The target is the DNA-binding transcriptional regulator DicC from Enterobacterales.

Target sequence: MHKTDVLEFFKGTSKTAIALGVSHSAVCQWGHIIPEKQALKAEKITEGKLKYDPSDYQKPTAPAA

Starting antibody Fv, numbered sequentially along each chain: VH: QVQLVQSGAEVKKPGASVKVSCKASGYPITEHFVHWVRQAPGQGLEWMGWISARLDLANYAQKVQGRVTMTADTSTSTAYMDLRSLRSDDTAVYYCARLDPRTGDGVWGQGTTVTVSS VL: DIVMTQTPLSLSVTPGQPASISCKSSQSLLFKNRKDRLYWYLQKPGQPPQLLIYEASNRFSGVPDRFSGSGSGTDFTLKISRVEAEDVGIYYCMQQYSTSSTFGQGTKVEIK

Modelled complex:
Amino acid sequence: MHKTDVLEFFKGTSKTAIALGVSHSAVCQWGHIIPEKQALKAEKITEGKLKYDPSDYQKPTAPAA
Amino acid sequence: QVQLVQSGAEVKKPGASVKVSCKASGYPITEHFVHWVRQAPGQGLEWMGWISARLDLANYAQKVQGRVTMTADTSTSTAYMDLRSLRSDDTAVYYCARLDPRTGDGVWGQGTTVTVSS
Amino acid sequence: DIVMTQTPLSLSVTPGQPASISCKSSQSLLFKNRKDRLYWYLQKPGQPPQLLIYEASNRFSGVPDRFSGSGSGTDFTLKISRVEAEDVGIYYCMQQYSTSSTFGQGTKVEIK
Repeated sequence: MHKTDVLEFFKGTSKTAIALGVSHSAVCQWGHIIPEKQALKAEKITEGKLKYDPSDYQKPTAPAA
Repeated sequence: QVQLVQSGAEVKKPGASVKVSCKASGYPITEHFVHWVRQAPGQGLEWMGWISARLDLANYAQKVQGRVTMTADTSTSTAYMDLRSLRSDDTAVYYCARLDPRTGDGVWGQGTTVTVSS
Repeated sequence: DIVMTQTPLSLSVTPGQPASISCKSSQSLLFKNRKDRLYWYLQKPGQPPQLLIYEASNRFSGVPDRFSGSGSGTDFTLKISRVEAEDVGIYYCMQQYSTSSTFGQGTKVEIK
């Protein structure tokens, strides 16, 4: 789940923090992909308008040497 | 090899609670969600919810919300489903399963029969 | 909740003949314009369900090629090109579009 999509949906960092029950500073520290637990919570509270994508949290597997 | 092994059959009275266990072997229980699905006699499959041991997060189907608690113990590699305030229509076979949305991984427990009768 | 509707609810098939099962969802299962979050399961008598098809059209490992899945969005089909005695059981479609899942009512397949 992309941080930019989450911030757009909730209309900013402070509103995102309130909606997800996290600190403002936690939201500020998120990278491009938000933490997996928060993505699952965001999908639930938005009733699917923000969508959890498992591929955002699964590491690519390199071919065996 | 990957296996989910469930606790044995139970007979309960209305108003009681039941706690079904699901032991994962062949992988760390933290690597996959554990889903719970039930099937009443002669009826279809009904999804009840999932637990993530890694995330310490559960999600429940609306029909059982408020009566169910799903937990996991990573030290024993075991997931639990606790259903409270049992009614006769909770009589079913209860399955735990890995239902991976990306890979289609479909590992199911053997099922646990719960009978609720007066 | 996403409602999954299967038709028919029961099939009686002569061995070696084709069978077709329809599954319709109350909303699109096409995830981010990539893959449909639809799965087909077979529950043989006295057994847990087993996965046949994932993401609408991909056969799971070890599933015979007589099983095929098709469709996208809201309308999905499972086909069995030649029904065998071991294919008897109840077939379910299941969605995992969001963080919740739902099953169709099931389609019982019997041999005439």

All structures and binding effects here are model predictions, so experiments might show something different.

Is heavy P101V predicted to reduce the binder's affinity for the target?

Prediction: No, it leaves affinity about where it starts. In CDR-H3, heavy P101 rests against target P54, whereas valine finds no lasting contact. The contact between the two prolines appears to contribute little, and the starting design stays in place.

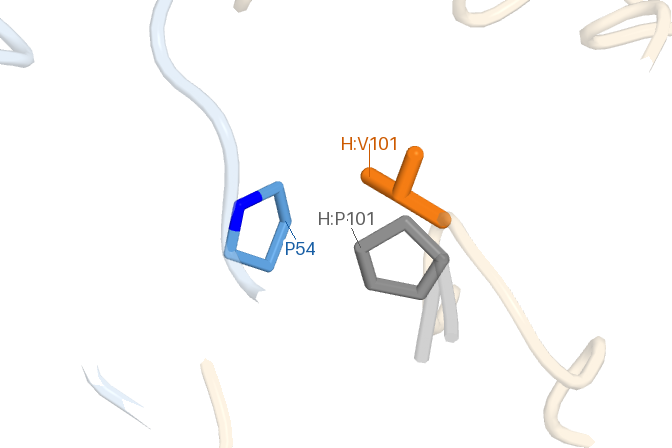
Heavy P101V beside target P54, with the old side chain gray, the new one orange and the target residue blue. Here and below, any dashes link polar atoms that lie close in one sampled model; the discussion ignores those that don't recur across predictions.

Is the heavy F33D mutant expected to keep, gain or lose binding?

Prediction: It probably loses binding. Heavy F33 in CDR-H1 lies against L40 on a target helix. Aspartate makes no stable contact, the binder shifts, and heavy P101 comes away from target P54. A short, charged side chain is plausibly a poor partner for leucine. Phenylalanine stays.

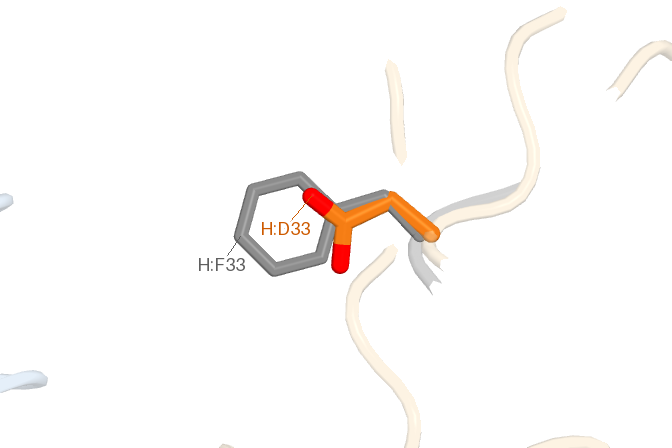
Heavy F33D, with the old binder laid onto the new pose and no target residue near enough to draw.

Would you expect light S98N to loosen the binder's hold?

Prediction: No, the hold is essentially unchanged. Light S98 in CDR-L3 only grazes target E43, while the longer asparagine settles against it. Heavy R102 also gains a hydrogen bond to the backbone of target K59. These additions bring no clear benefit, and the swap is not kept.

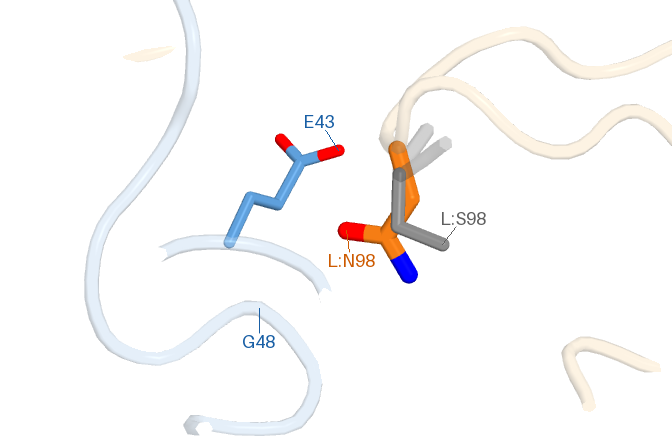
Light S98N with target E43 and G48.

Is modelled binding diminished in the heavy R102L mutant?

Prediction: No, it is greatly enhanced. Heavy R102 in CDR-H3 lies along target P54, S55 and Q58 without forming a salt bridge. Leucine still meets P54 and Q58, and heavy D56 gains a backbone hydrogen bond with target K37. One reading is that arginine pays a price for bringing an unpaired charge into the interface. This mutant becomes the best design so far.

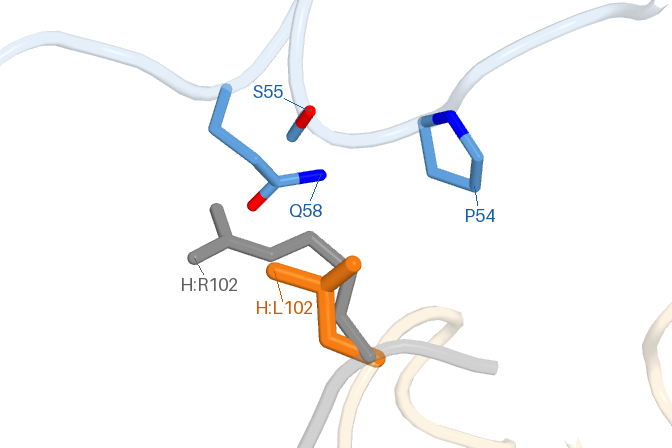
Heavy R102L with target P54, S55 and Q58.

Is light T99I likely to make the binder stickier toward the target?

Prediction: Yes, likely stickier. Light T99 in CDR-L3 touches target L40, E43 and Y52, with both a backbone and a side-chain hydrogen bond to E43. Isoleucine gives up the side-chain bond, keeps the rest and also reaches target K44. Nearby, light Y97 gains a backbone hydrogen bond with target K51. Fuller nonpolar packing seems to outweigh the lost hydroxyl, and the swap is carried forward with heavy R102L.

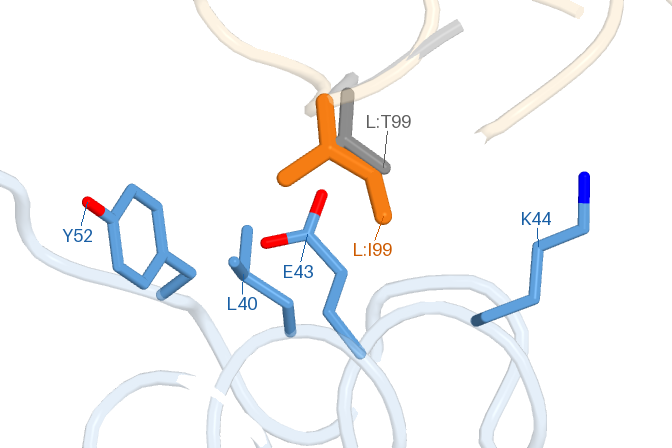
Light T99I among target L40, E43, K44 and Y52.

Compare the light R34N mutant with the best design so far: which is predicted to bind more tightly?

Prediction: Neither; they look equivalent. Light R34 in CDR-L1 forms a salt bridge with target D53, and asparagine loses that contact. Light K32 also pairs with D53, which may make a second positive charge dispensable. The swap is set aside.

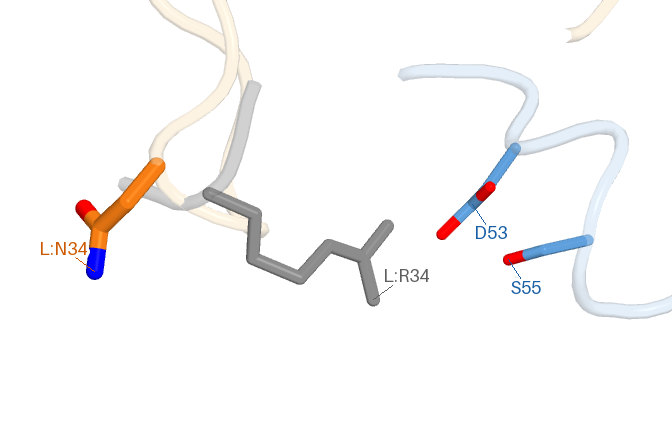
Light R34N with target D53 and S55.

Does light S61T reduce the computed affinity?

Prediction: No, it leaves it much as it is. Neither serine nor threonine at this CDR-L2 position stays in contact with the target, so the added methyl group presumably has little to act on. Serine is retained.

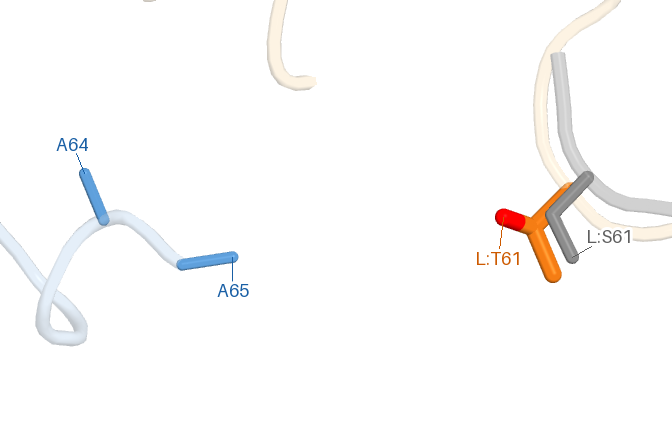
Light S61T with target A64 and A65.

Should the heavy P101A mutant be expected to keep, gain or lose binding?

Prediction: It is likely to keep it. Alanine gives up the proline's contact with target P54, and neighbouring heavy L102 loses the contact it makes with target S55 in the best design so far. As with valine, this part of the interface seems to tolerate looser packing. The swap is not adopted.

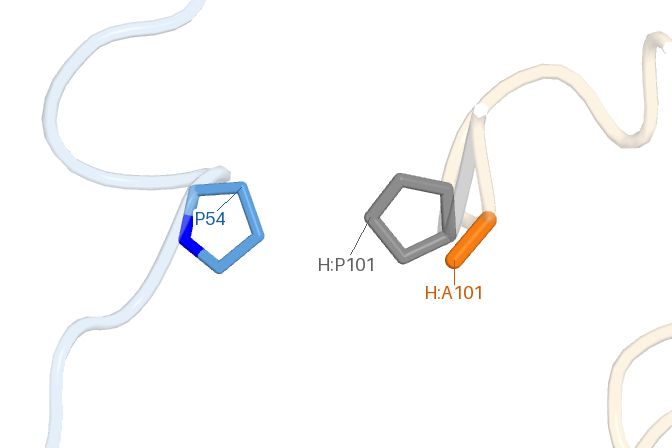
Heavy P101A beside target P54.

Would you expect heavy P101G to loosen the hold on the target?

Prediction: No, the hold stays about the same. Glycine removes the side chain and its contact with target P54, and it generally allows the backbone more freedom. This suggests that neither the ring nor the stiffness of proline is essential here. With nothing gained, proline remains.

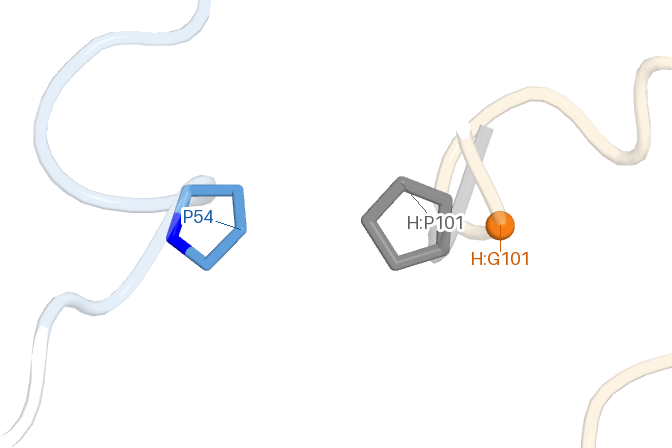
Heavy P101G beside target P54.

Is predicted binding diminished in the heavy L102T mutant?

Prediction: No, it is essentially undiminished. Heavy L102 touches target P54, S55 and Q58, while the smaller threonine holds none of them consistently. Since threonine does about as well without that packing, the large gain from heavy R102L probably owes more to removing arginine than to adding leucine. The design keeps leucine.

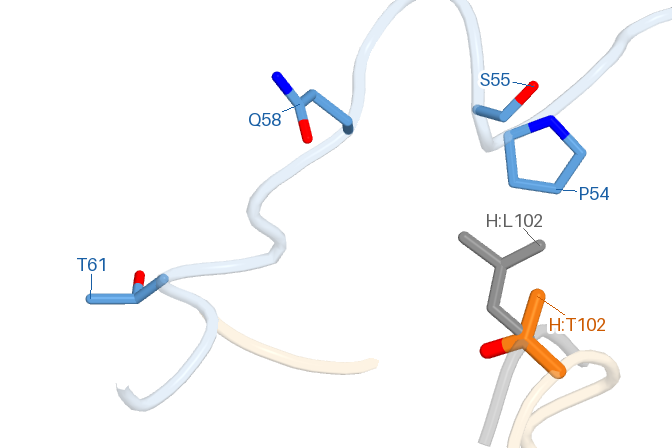
Heavy L102T with target P54, S55, Q58 and T61.

Is heavy P101T likely to make the binder stickier?

Prediction: No, binding is likely unchanged. Threonine only brushes target P54, where proline sits against it. Valine, alanine, glycine and threonine all come out level with proline, which points to a position with little preference among small residues. The swap is not carried forward.

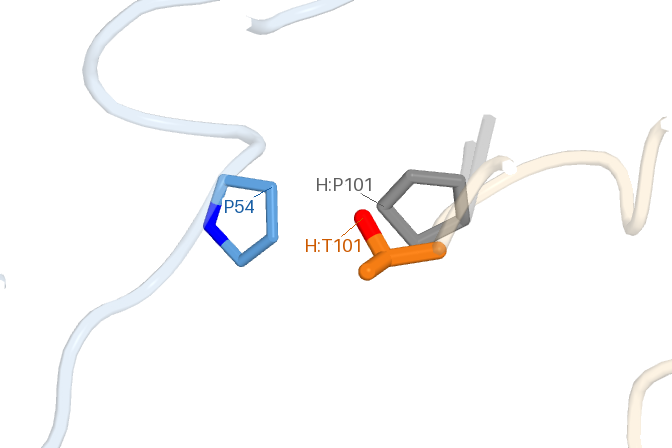
Heavy P101T beside target P54.

Which is expected to bind more tightly, the light Y97L mutant or the best design so far?

Prediction: The best design so far, by a wide margin. Light Y97 in CDR-L3 lies against target K51 and shares a backbone hydrogen bond with it. Leucine scarcely reaches K51 and loses that bond, and the hydrogen bond from heavy N59 to target K44 also disappears. A flat aromatic ring may support the long lysine side chain and position the loop in a way that branched leucine cannot. Tyrosine stays.

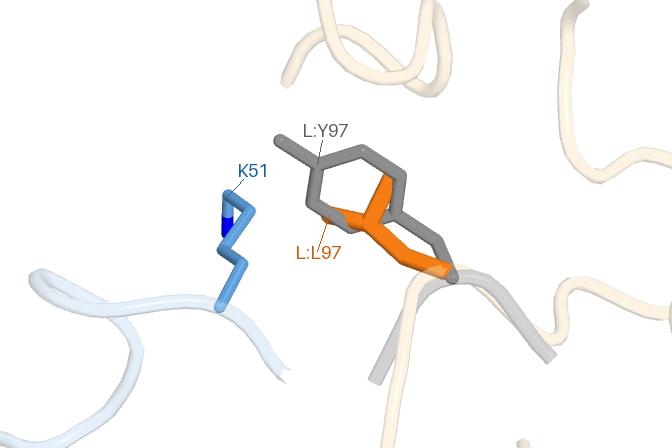
Light Y97L beside target K51.

Does light Y54A lower the predicted affinity?

Prediction: No, it leaves it about as it is. This framework tyrosine has no persistent contact with the target, and neither does alanine. The contrast with light Y97 suggests that the value of a ring depends on where it sits. The design is left unchanged.

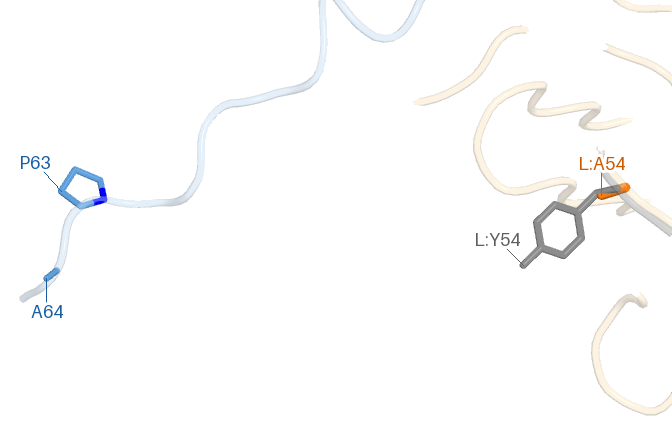
Light Y54A with target P63 and A64.

Is the heavy L55W mutant expected to keep, gain or lose binding?

Prediction: It is likely to keep it. Heavy L55 in CDR-H2 contacts target E36 and K37, with a backbone hydrogen bond to K37. Tryptophan preserves these and adds a hydrogen bond to E36, while heavy A58 gains a backbone bond with target K44. In exchange, heavy R54 loses its salt bridge to target E36, heavy L57 leaves target K37, and heavy N59 loses its bond to target K44. The gains and losses appear to cancel, and leucine is retained.

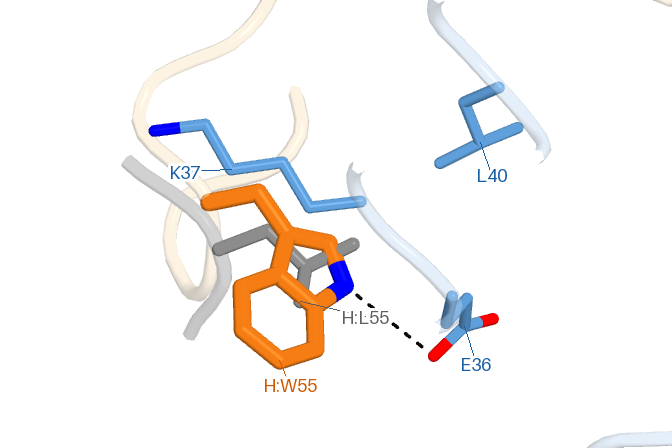
Heavy L55W with target E36, K37 and L40.

Would you expect light F31Y to loosen the binder's grip?

Prediction: No, the grip is much the same. Either ring at this CDR-L1 position rests on target K51 and D53. A salt bridge to D53 passes from light R34 to light R37, apparently an even trade. The added hydroxyl offers no evident advantage, and phenylalanine stays.

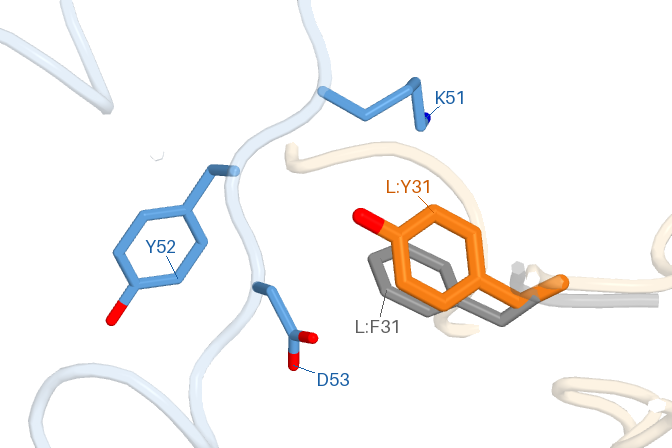
Light F31Y with target K51, Y52 and D53.

Is computed binding diminished in the light R37Y mutant?

Prediction: No, it is about level. Light R37 in CDR-L1 only skims target D53, whereas tyrosine leans on target K51. The binder also adopts a different pose, so the result is hard to read as one contact replacing another. The swap is not kept.

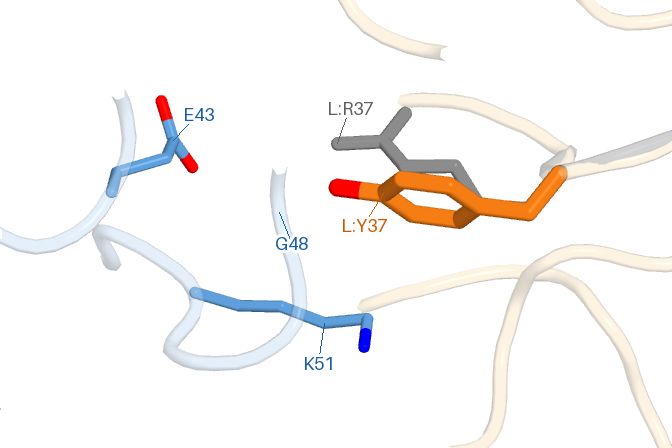
Light R37Y with target E43, G48 and K51, the old binder laid onto the new pose.

Is heavy F33Y likely to make the binder stickier toward the target?

Prediction: No, likely less sticky. Tyrosine forms a hydrogen bond to target Y52 but gives up phenylalanine's packing against target L40. Aspartate loses that same contact, so both mutants suggest that this position needs to cover the leucine, and that a new polar bond does not compensate. Phenylalanine is retained.

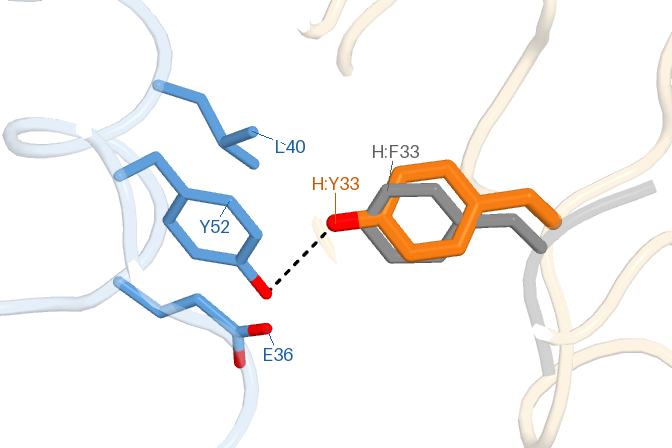
Heavy F33Y with target E36, L40 and Y52.

The best design overall carries heavy R102L/light T99I. It is predicted to bind far better than the start, and its interface is modelled with confidence.

Final sequence: VH: QVQLVQSGAEVKKPGASVKVSCKASGYPITEHFVHWVRQAPGQGLEWMGWISARLDLANYAQKVQGRVTMTADTSTSTAYMDLRSLRSDDTAVYYCARLDPLTGDGVWGQGTTVTVSS VL: DIVMTQTPLSLSVTPGQPASISCKSSQSLLFKNRKDRLYWYLQKPGQPPQLLIYEASNRFSGVPDRFSGSGSGTDFTLKISRVEAEDVGIYYCMQQYSISSTFGQGTKVEIK

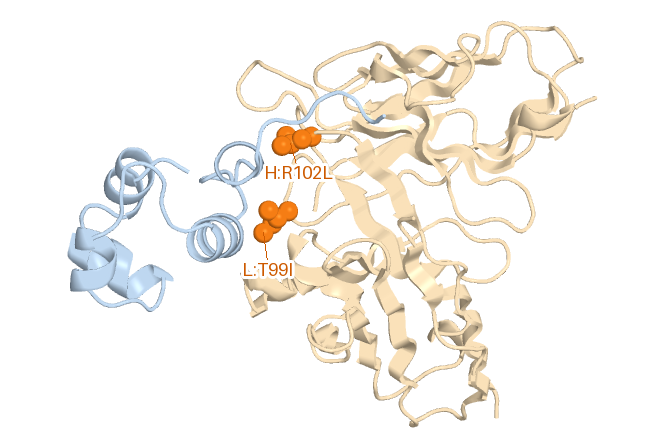
The whole final complex, with the target pale blue, the binder pale orange and the side chains that differ from the start as orange spheres.

Against DicC, the predictions favor nonpolar packing around target L40. Phenylalanine suits heavy 33, and isoleucine suits light 99, where it also reaches target E43, K44 and Y52. Heavy W50 and L57 complete this patch, though neither is varied. The predictions also strongly favor tyrosine over leucine at light 97, against target K51. At heavy 102, near target P54, they favor an uncharged side chain, with leucine and threonine serving about equally.

Other positions look more forgiving. Heavy 101 accepts several small residues, heavy 55 takes leucine or tryptophan, and light 31 takes phenylalanine or tyrosine. Salt bridges link heavy R54 to target E36 and light K32 and R34 to target D53, but the one from light R34 appears dispensable. The choices to avoid, on these predictions, are arginine at heavy 102, leucine at light 97, and tyrosine or probably aspartate at heavy 33.